# A nanobody against a Lacihabitans lipocalin-like protein

A tryptophan marks this site on a lipocalin-like domain-containing protein from Lacihabitans, lying where a loop joins a strand, among hydrophobic and charged side chains. The binder is a nanobody. Every structure and outcome here comes from computer prediction rather than experiment.

Target sequence: MRLIGSYIFLLFQIASCNSNSDDMVYSKRDTILGKWQLFETCISPGNACVLRKVKDGVIIEFKANGEYLVSNSNKGDGAFECGGKYEVFEIQTNPSQQAIEFRPSCNKALWTHRLVFNENNTININPLCIEECRYTFKPVD

Starting nanobody: QVQLQESGGGLVQAGGSLRLSCAASGSDLSYNPMGWYRQAPGKQREFVAISVYRSTKYAGSVKGRFTISRDNAKNTVYLQMNSLEPEDTAVYYCNVDYRFVDYWGQGTQVTVSA

Computed backbone of the complex, before any changes:
Amino acid sequence: MRLIGSYIFLLFQIASCNSNSDDMVYSKRDTILGKWQLFETCISPGNACVLRKVKDGVIIEFKANGEYLVSNSNKGDGAFECGGKYEVFEIQTNPSQQAIEFRPSCNKALWTHRLVFNENNTININPLCIEECRYTFKPVD
Amino acid sequence: QVQLQESGGGLVQAGGSLRLSCAASGSDLSYNPMGWYRQAPGKQREFVAISVYRSTKYAGSVKGRFTISRDNAKNTVYLQMNSLEPEDTAVYYCNVDYRFVDYWGQGTQVTVSA
């Protein structure tokens, strides 16, 4: 083995692996209940989606009584302009997938989103987009 | 309970225009995906146009000639069809996706004479 060249090459690859230590470890939740904060989006402009971090993203609190509350929202945030009523339901696919309907109290709009629980204990609440879009939320207290 | 009613079809000469309407009832569908499909005699139903939130998409054969639009106050979607060709002759169907289920209107006949 030519140890000199391999040592330098291996050190570069080992250093690259350590950059993943910045990922947060989140507490597992088996339900949507509680507070979730938007922290990342991936939105397609017509090709591969563009990943962006979100600072001070919208916070959604889902209550057991079917109400949701919103903070850090902006005008024009669709389902999250204000709180209201929500319903989680199953999409009839193989395998089945989850969806969520939002009924904001500030207007008559109905918003349907795909709901995915990720293995890193984040969730996606994705609107219906013609192009790819993902909105990733982390659990918060 | 979701119901769709198309209107605005008819007979028109080539080069002419028609505006189709699709009124939705049973739920407020303002932000649900709504679109238009068509089926010519002896052919499969084909995509024409779709509106999802603030985005639209068209079949290549109609792009630049047809325009989909919405009036959310009336819970209605429109298809403005310009520069009509005999090949546009079909039954036009309105579609809405509500809670991941497709609902269809009964269709409206469009006939484009040479």

Residues are numbered sequentially along each chain, not by an antibody scheme. Each trial edits the baseline, the best design so far.

## CDR3 and the target's strands

Can F100Q be regarded as beneficial for engaging the target? No, it is predicted to be highly detrimental. The binder's Phe100, in CDR3, rests against the target's Phe89, Ile91, Ala99, Thr112, Arg114 and Leu128. With glutamine, no reliable binding arrangement emerges, probably because a polar amide suits this largely hydrophobic patch poorly.

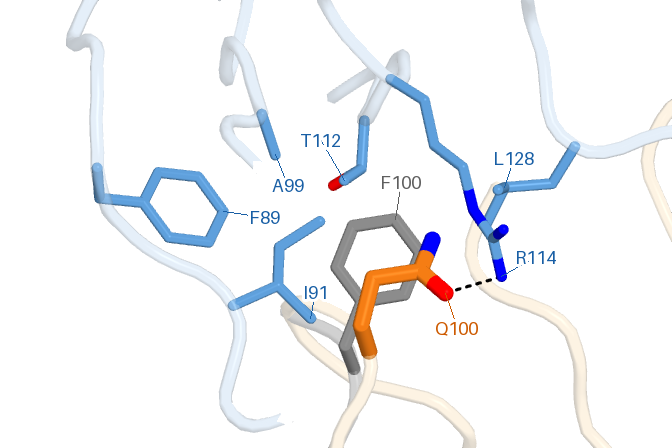
F100Q near the target's Phe89, Ile91 and Leu128; close-ups show the old side chain in gray, the new in orange and target residues in blue. Here and below, any dashes link polar atoms that lie close in one sampled model; the text follows the consensus of the predictions, so the two can differ.

Is it correct to say that F100W outperforms the baseline? No, it is expected to bind far worse. Tryptophan keeps the aromatic character, yet the model cannot place the nanobody with confidence. The larger ring system may not fit where phenylalanine does.

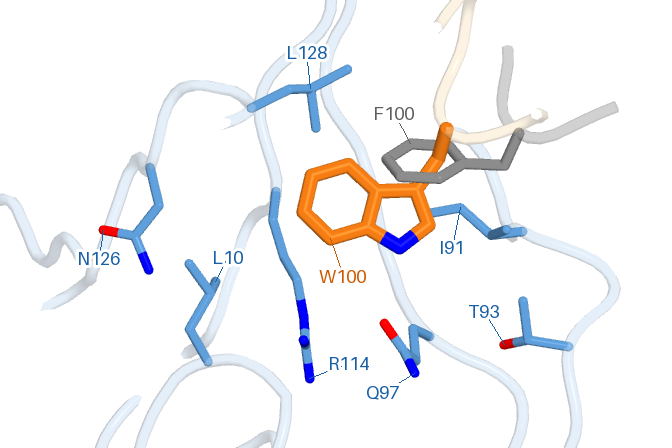
F100W with the target's Ile91, Arg114 and Leu128.

## CDR1 and the loop beside the target's Trp111

Before Y31E goes on the order sheet, does it hurt binding? No, it is predicted to be essentially neutral. The binder's Tyr31 lies against the target's Ala109 and Trp111. Glutamate keeps only Trp111, while the binder's Tyr53 picks up the target's Pro127. A ring at position 31 appears dispensable, but the baseline stays.

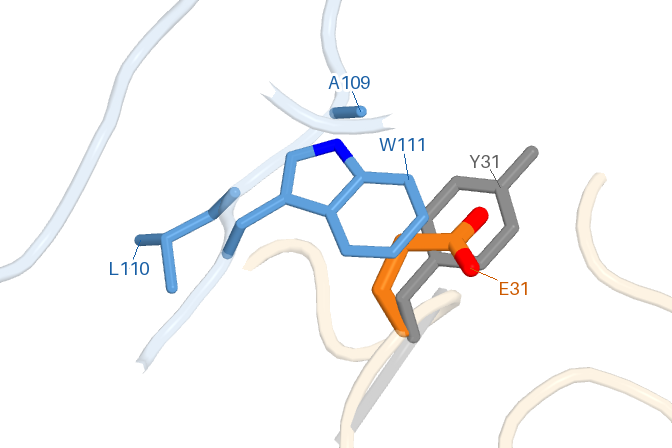
Y31E beside the target's Ala109, Leu110 and Trp111.

Can S27N be counted as beneficial? Yes, predicted binding improves, and the edit enters the baseline. Serine and asparagine at this CDR1 position both only graze the target's Leu110, so the contacts do not explain the gain.

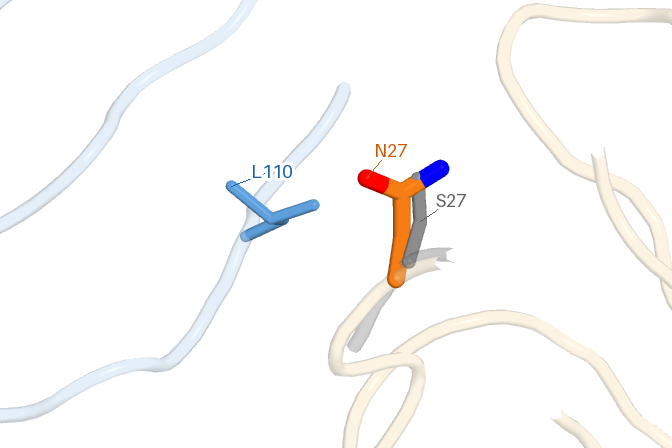
S27N beside the target's Leu110.

Does the variant with Y31I and P33L outperform the baseline? No, it underperforms in the prediction. Ile31 holds no steady contact, and the binder's position 33 moves from the target's Leu128 to Ile4. The binder's Ser30 gains Leu110 and its Phe100 trades Phe89 for His113, while its Asp28 loses Lys108. The nanobody seems to shift, though neither edit can be blamed alone.

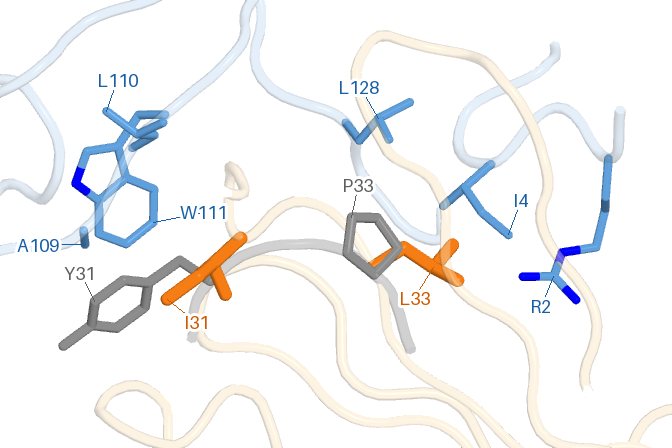
Y31I and P33L with the target's Ile4, Trp111 and Leu128.

## The charged contacts and their surroundings

Would ordering Y98L with R99Y mean hurting binding? Yes, it is expected to suffer badly, with no dependable model of the complex. In the baseline's CDR3, Tyr98 brushes the target's Glu101 and Leu110, while Arg99 forms salt bridges with Glu87 and Glu101 and leans on Phe89. Losing that positive charge is a plausible cause, although Y98L may contribute.

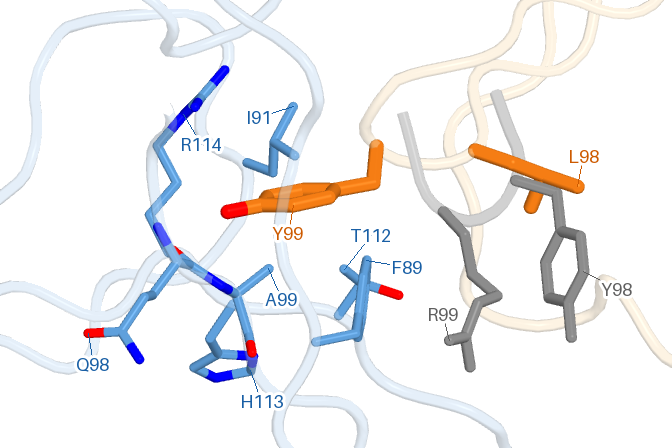
R99Y and Y98L, laid onto the earlier design's pose, with the target's Phe89, Ile91 and Thr112.

Can K57H be regarded as helpful? No, it is computed to be strongly detrimental, leaving the binding arrangement uncertain. The binder's Lys57, in CDR2, lies along the target's Ile130 and forms a salt bridge with Glu131. Histidine is shorter and mostly uncharged at neutral pH, so it probably cannot fill both roles.

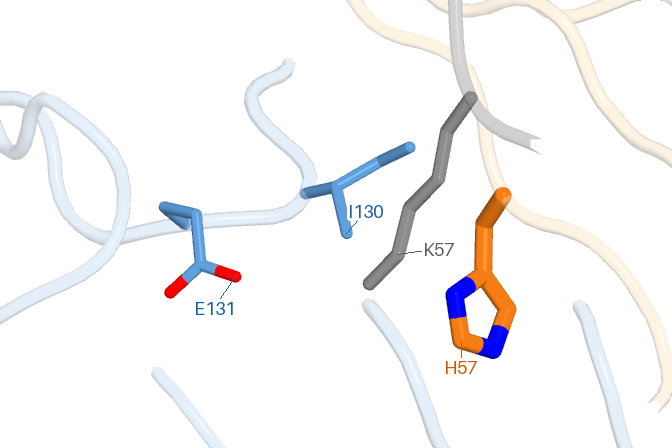
K57H beside the target's Ile130 and Glu131.

Is it correct that Y31W with D97K beats the baseline? No, predicted binding is far worse, and no convincing complex forms. Tryptophan adds bulk where the binder's Tyr31 meets the target's Ala109 and Trp111. The binder's Asp97 has no steady target contact, but reversing its charge could disturb CDR3. Either edit might be responsible.

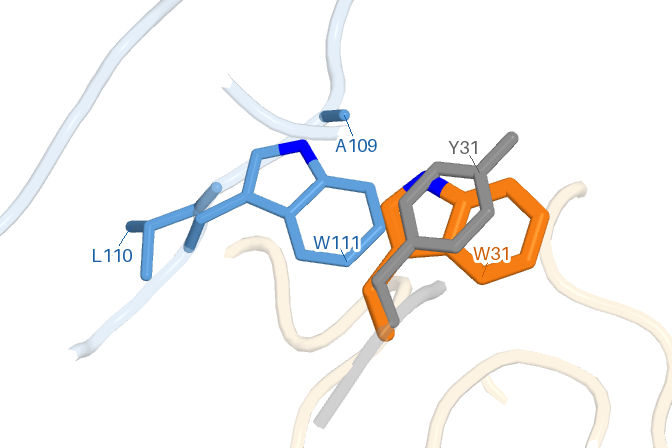
Y31W beside the target's Ala109, Leu110 and Trp111.

## The hydrophobic contacts of CDR3 and CDR1

Before F100L is ordered, is it expected to hurt binding? No, it actually helps in the model and is carried forward. Leucine gives up the target's Phe89 but keeps Ile91, Ala99, Thr112, Arg114 and Leu128. Taken with the glutamine and tryptophan results, this suggests a patch that prefers a hydrophobic side chain of moderate size.

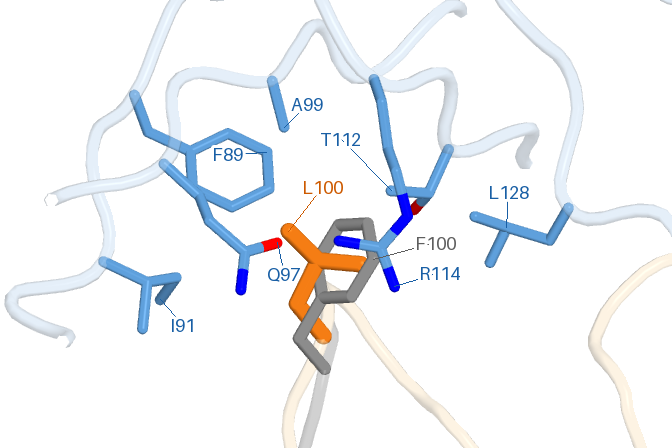
F100L among the target's Phe89, Ile91, Ala99, Thr112, Arg114 and Leu128.

Can Y31F be considered beneficial? No, it is predicted to be detrimental. Phenylalanine meets the target's Ala109 and Trp111 just as tyrosine does, so the contacts leave the loss unexplained. Since glutamate is tolerated, a wholly nonpolar ring may be the difficulty.

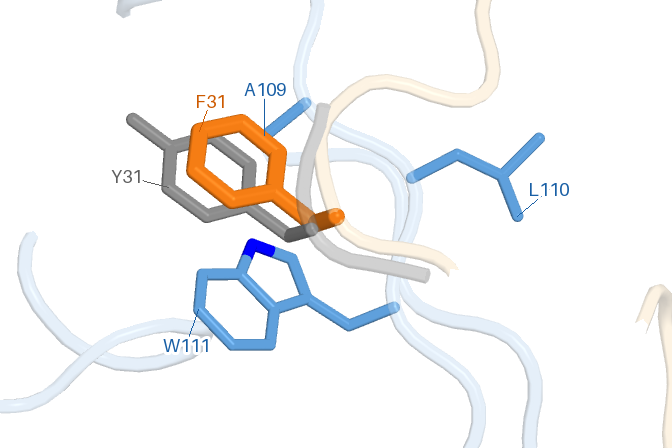
Y31F beside the target's Ala109, Leu110 and Trp111.

## Across the CDR loops

Does K57Y with L100F outperform the baseline? No, it is modelled to bind far worse, without a trustworthy placement on the target. Tyrosine cannot reproduce the salt bridge from the binder's Lys57 to the target's Glu131, and L100F undoes the preceding gain. Earlier designs dock with Phe100, so suspicion falls mainly on losing the lysine.

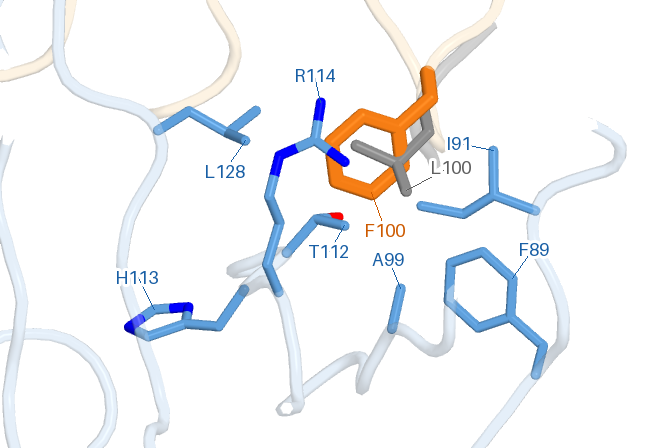
L100F among the target's Phe89, Ile91, Arg114 and Leu128.

Before D28Y and R99K go on the order sheet, do they hurt binding? Yes, predicted binding suffers greatly. The binder's Asp28 skims the target's Lys108 and Leu110, whereas tyrosine settles against Lys108. The binder's Lys99 keeps the Glu87 salt bridge and the Phe89 contact but loses Glu101. Arginine's broad guanidinium may be needed to span both glutamates, though this trial does not separate the edits.

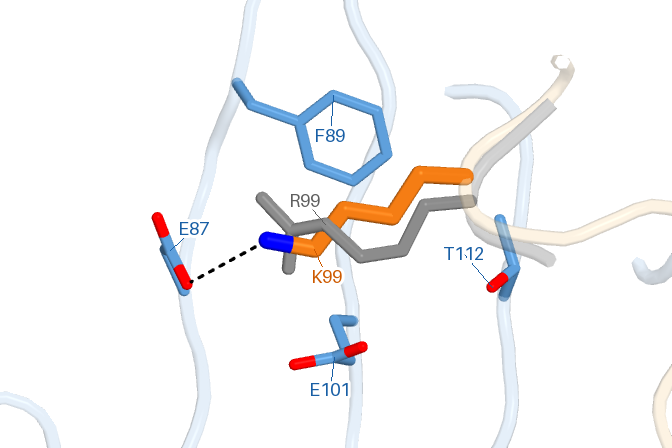
R99K with the target's Glu87, Phe89 and Glu101.

Can P33F with R54K be regarded as beneficial? No, the pair is expected to be highly detrimental. The binder's position 33 loses the target's Leu128, which the binder's Val52 now touches, and position 54 loses its faint contact with Gly76. Proline may help shape CDR1, but both of its replacements come with another edit.

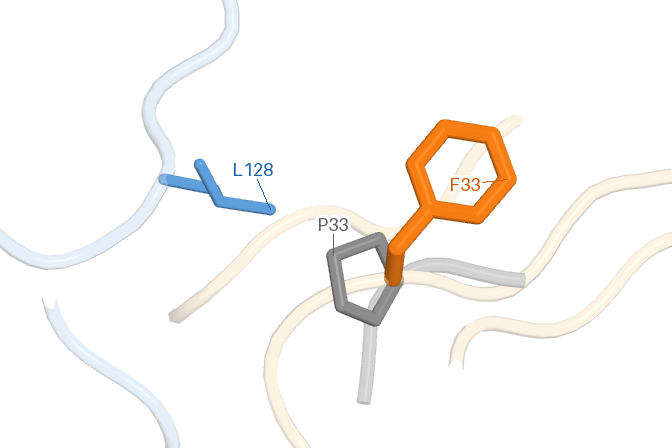
P33F near the target's Leu128.

## Around the target's Lys108 and Trp111

Is it correct that D28N with Y31A outperforms the baseline? Yes, it does in the prediction, and both edits are kept. Asn28 nestles against the target's Lys108 and Ala109, where aspartate made only glancing contact with the loop. Ala31 retains Trp111 while giving up Ala109, and the binder's Tyr98 gains firmer contact with Leu110. Less bulk may let CDR1 sit closer, but the credit belongs to the pair.

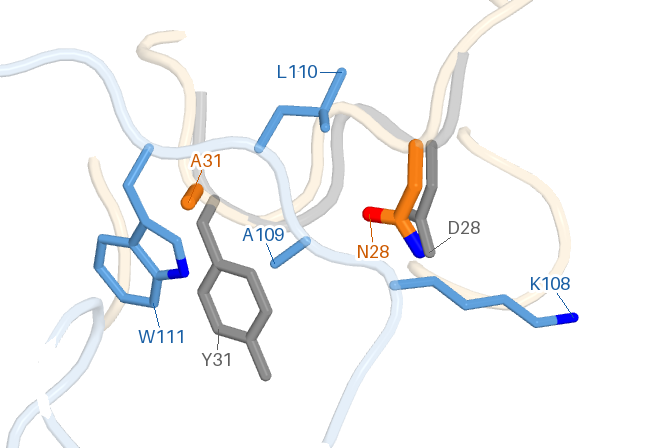
Y31A and D28N with the target's Lys108, Ala109, Leu110 and Trp111.

Would an order for N28L with Y53V cost binding? Yes, a large loss is predicted. Leu28 keeps the target's Lys108 but not Ala109, and Val53 still touches Trp111, as tyrosine did. The binder's Asn27 and Tyr98 both lose Leu110, and Tyr98 also loses a hydrogen bond to Glu101. The disruption spreads beyond the edited positions and cannot be assigned to either alone.

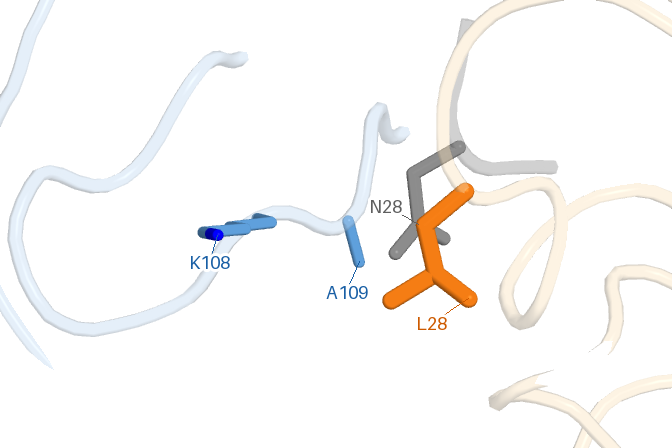
N28L beside the target's Lys108 and Ala109.

Can A31F be regarded as beneficial? No, it is computed to be detrimental. Phenylalanine keeps the target's Trp111 and regains Ala109, yet fares worse than alanine, just as it did against tyrosine. Touching more of the target does not guarantee a better prediction.

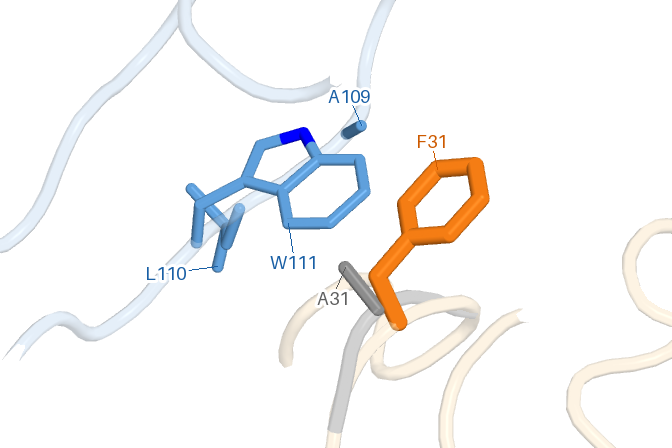
A31F beside the target's Ala109, Leu110 and Trp111.

## What this target wants

The best design carries S27N, D28N, Y31A and F100L. It has a confidently modelled interface and is predicted to bind far better than the starting nanobody.

Final sequence: QVQLQESGGGLVQAGGSLRLSCAASGNNLSANPMGWYRQAPGKQREFVAISVYRSTKYAGSVKGRFTISRDNAKNTVYLQMNSLEPEDTAVYYCNVDYRLVDYWGQGTQVTVSA

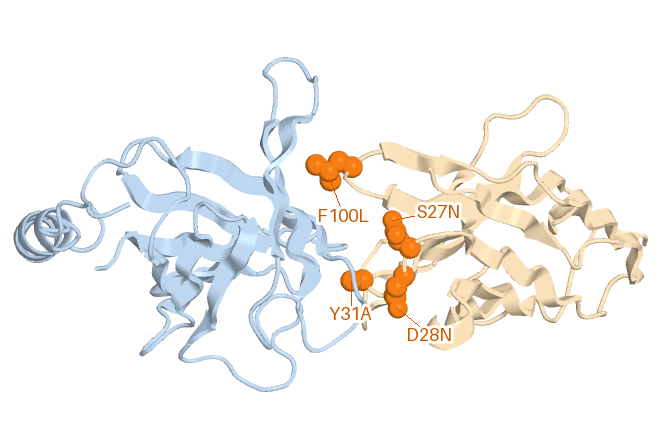
The final complex, with the target in pale blue, the binder in pale orange and side chains that differ from the start as orange spheres.

In CDR3, the predictions favor a medium-sized hydrophobic side chain at position 100, with leucine ahead of phenylalanine and glutamine and tryptophan far behind. They favor keeping Arg99 between the target's Glu87 and Glu101, and Tyr98 against Glu101 and Leu110, although these binder positions are tested only in paired edits.

In CDR2, they favor the long, positive Lys57, which reaches the target's Glu131 and joins the binder's Ile50 and Val52 around Ile130. The binder's Tyr53 rests on Trp111.

In CDR1, they favor asparagine at position 27 and the pairing of Asn28 with a small Ala31 along the target's Lys108 to Trp111, with Pro33 left against Leu128. They advise against phenylalanine at position 31, polarity or extra bulk at 100, and giving up either positive charge that faces the target's glutamates.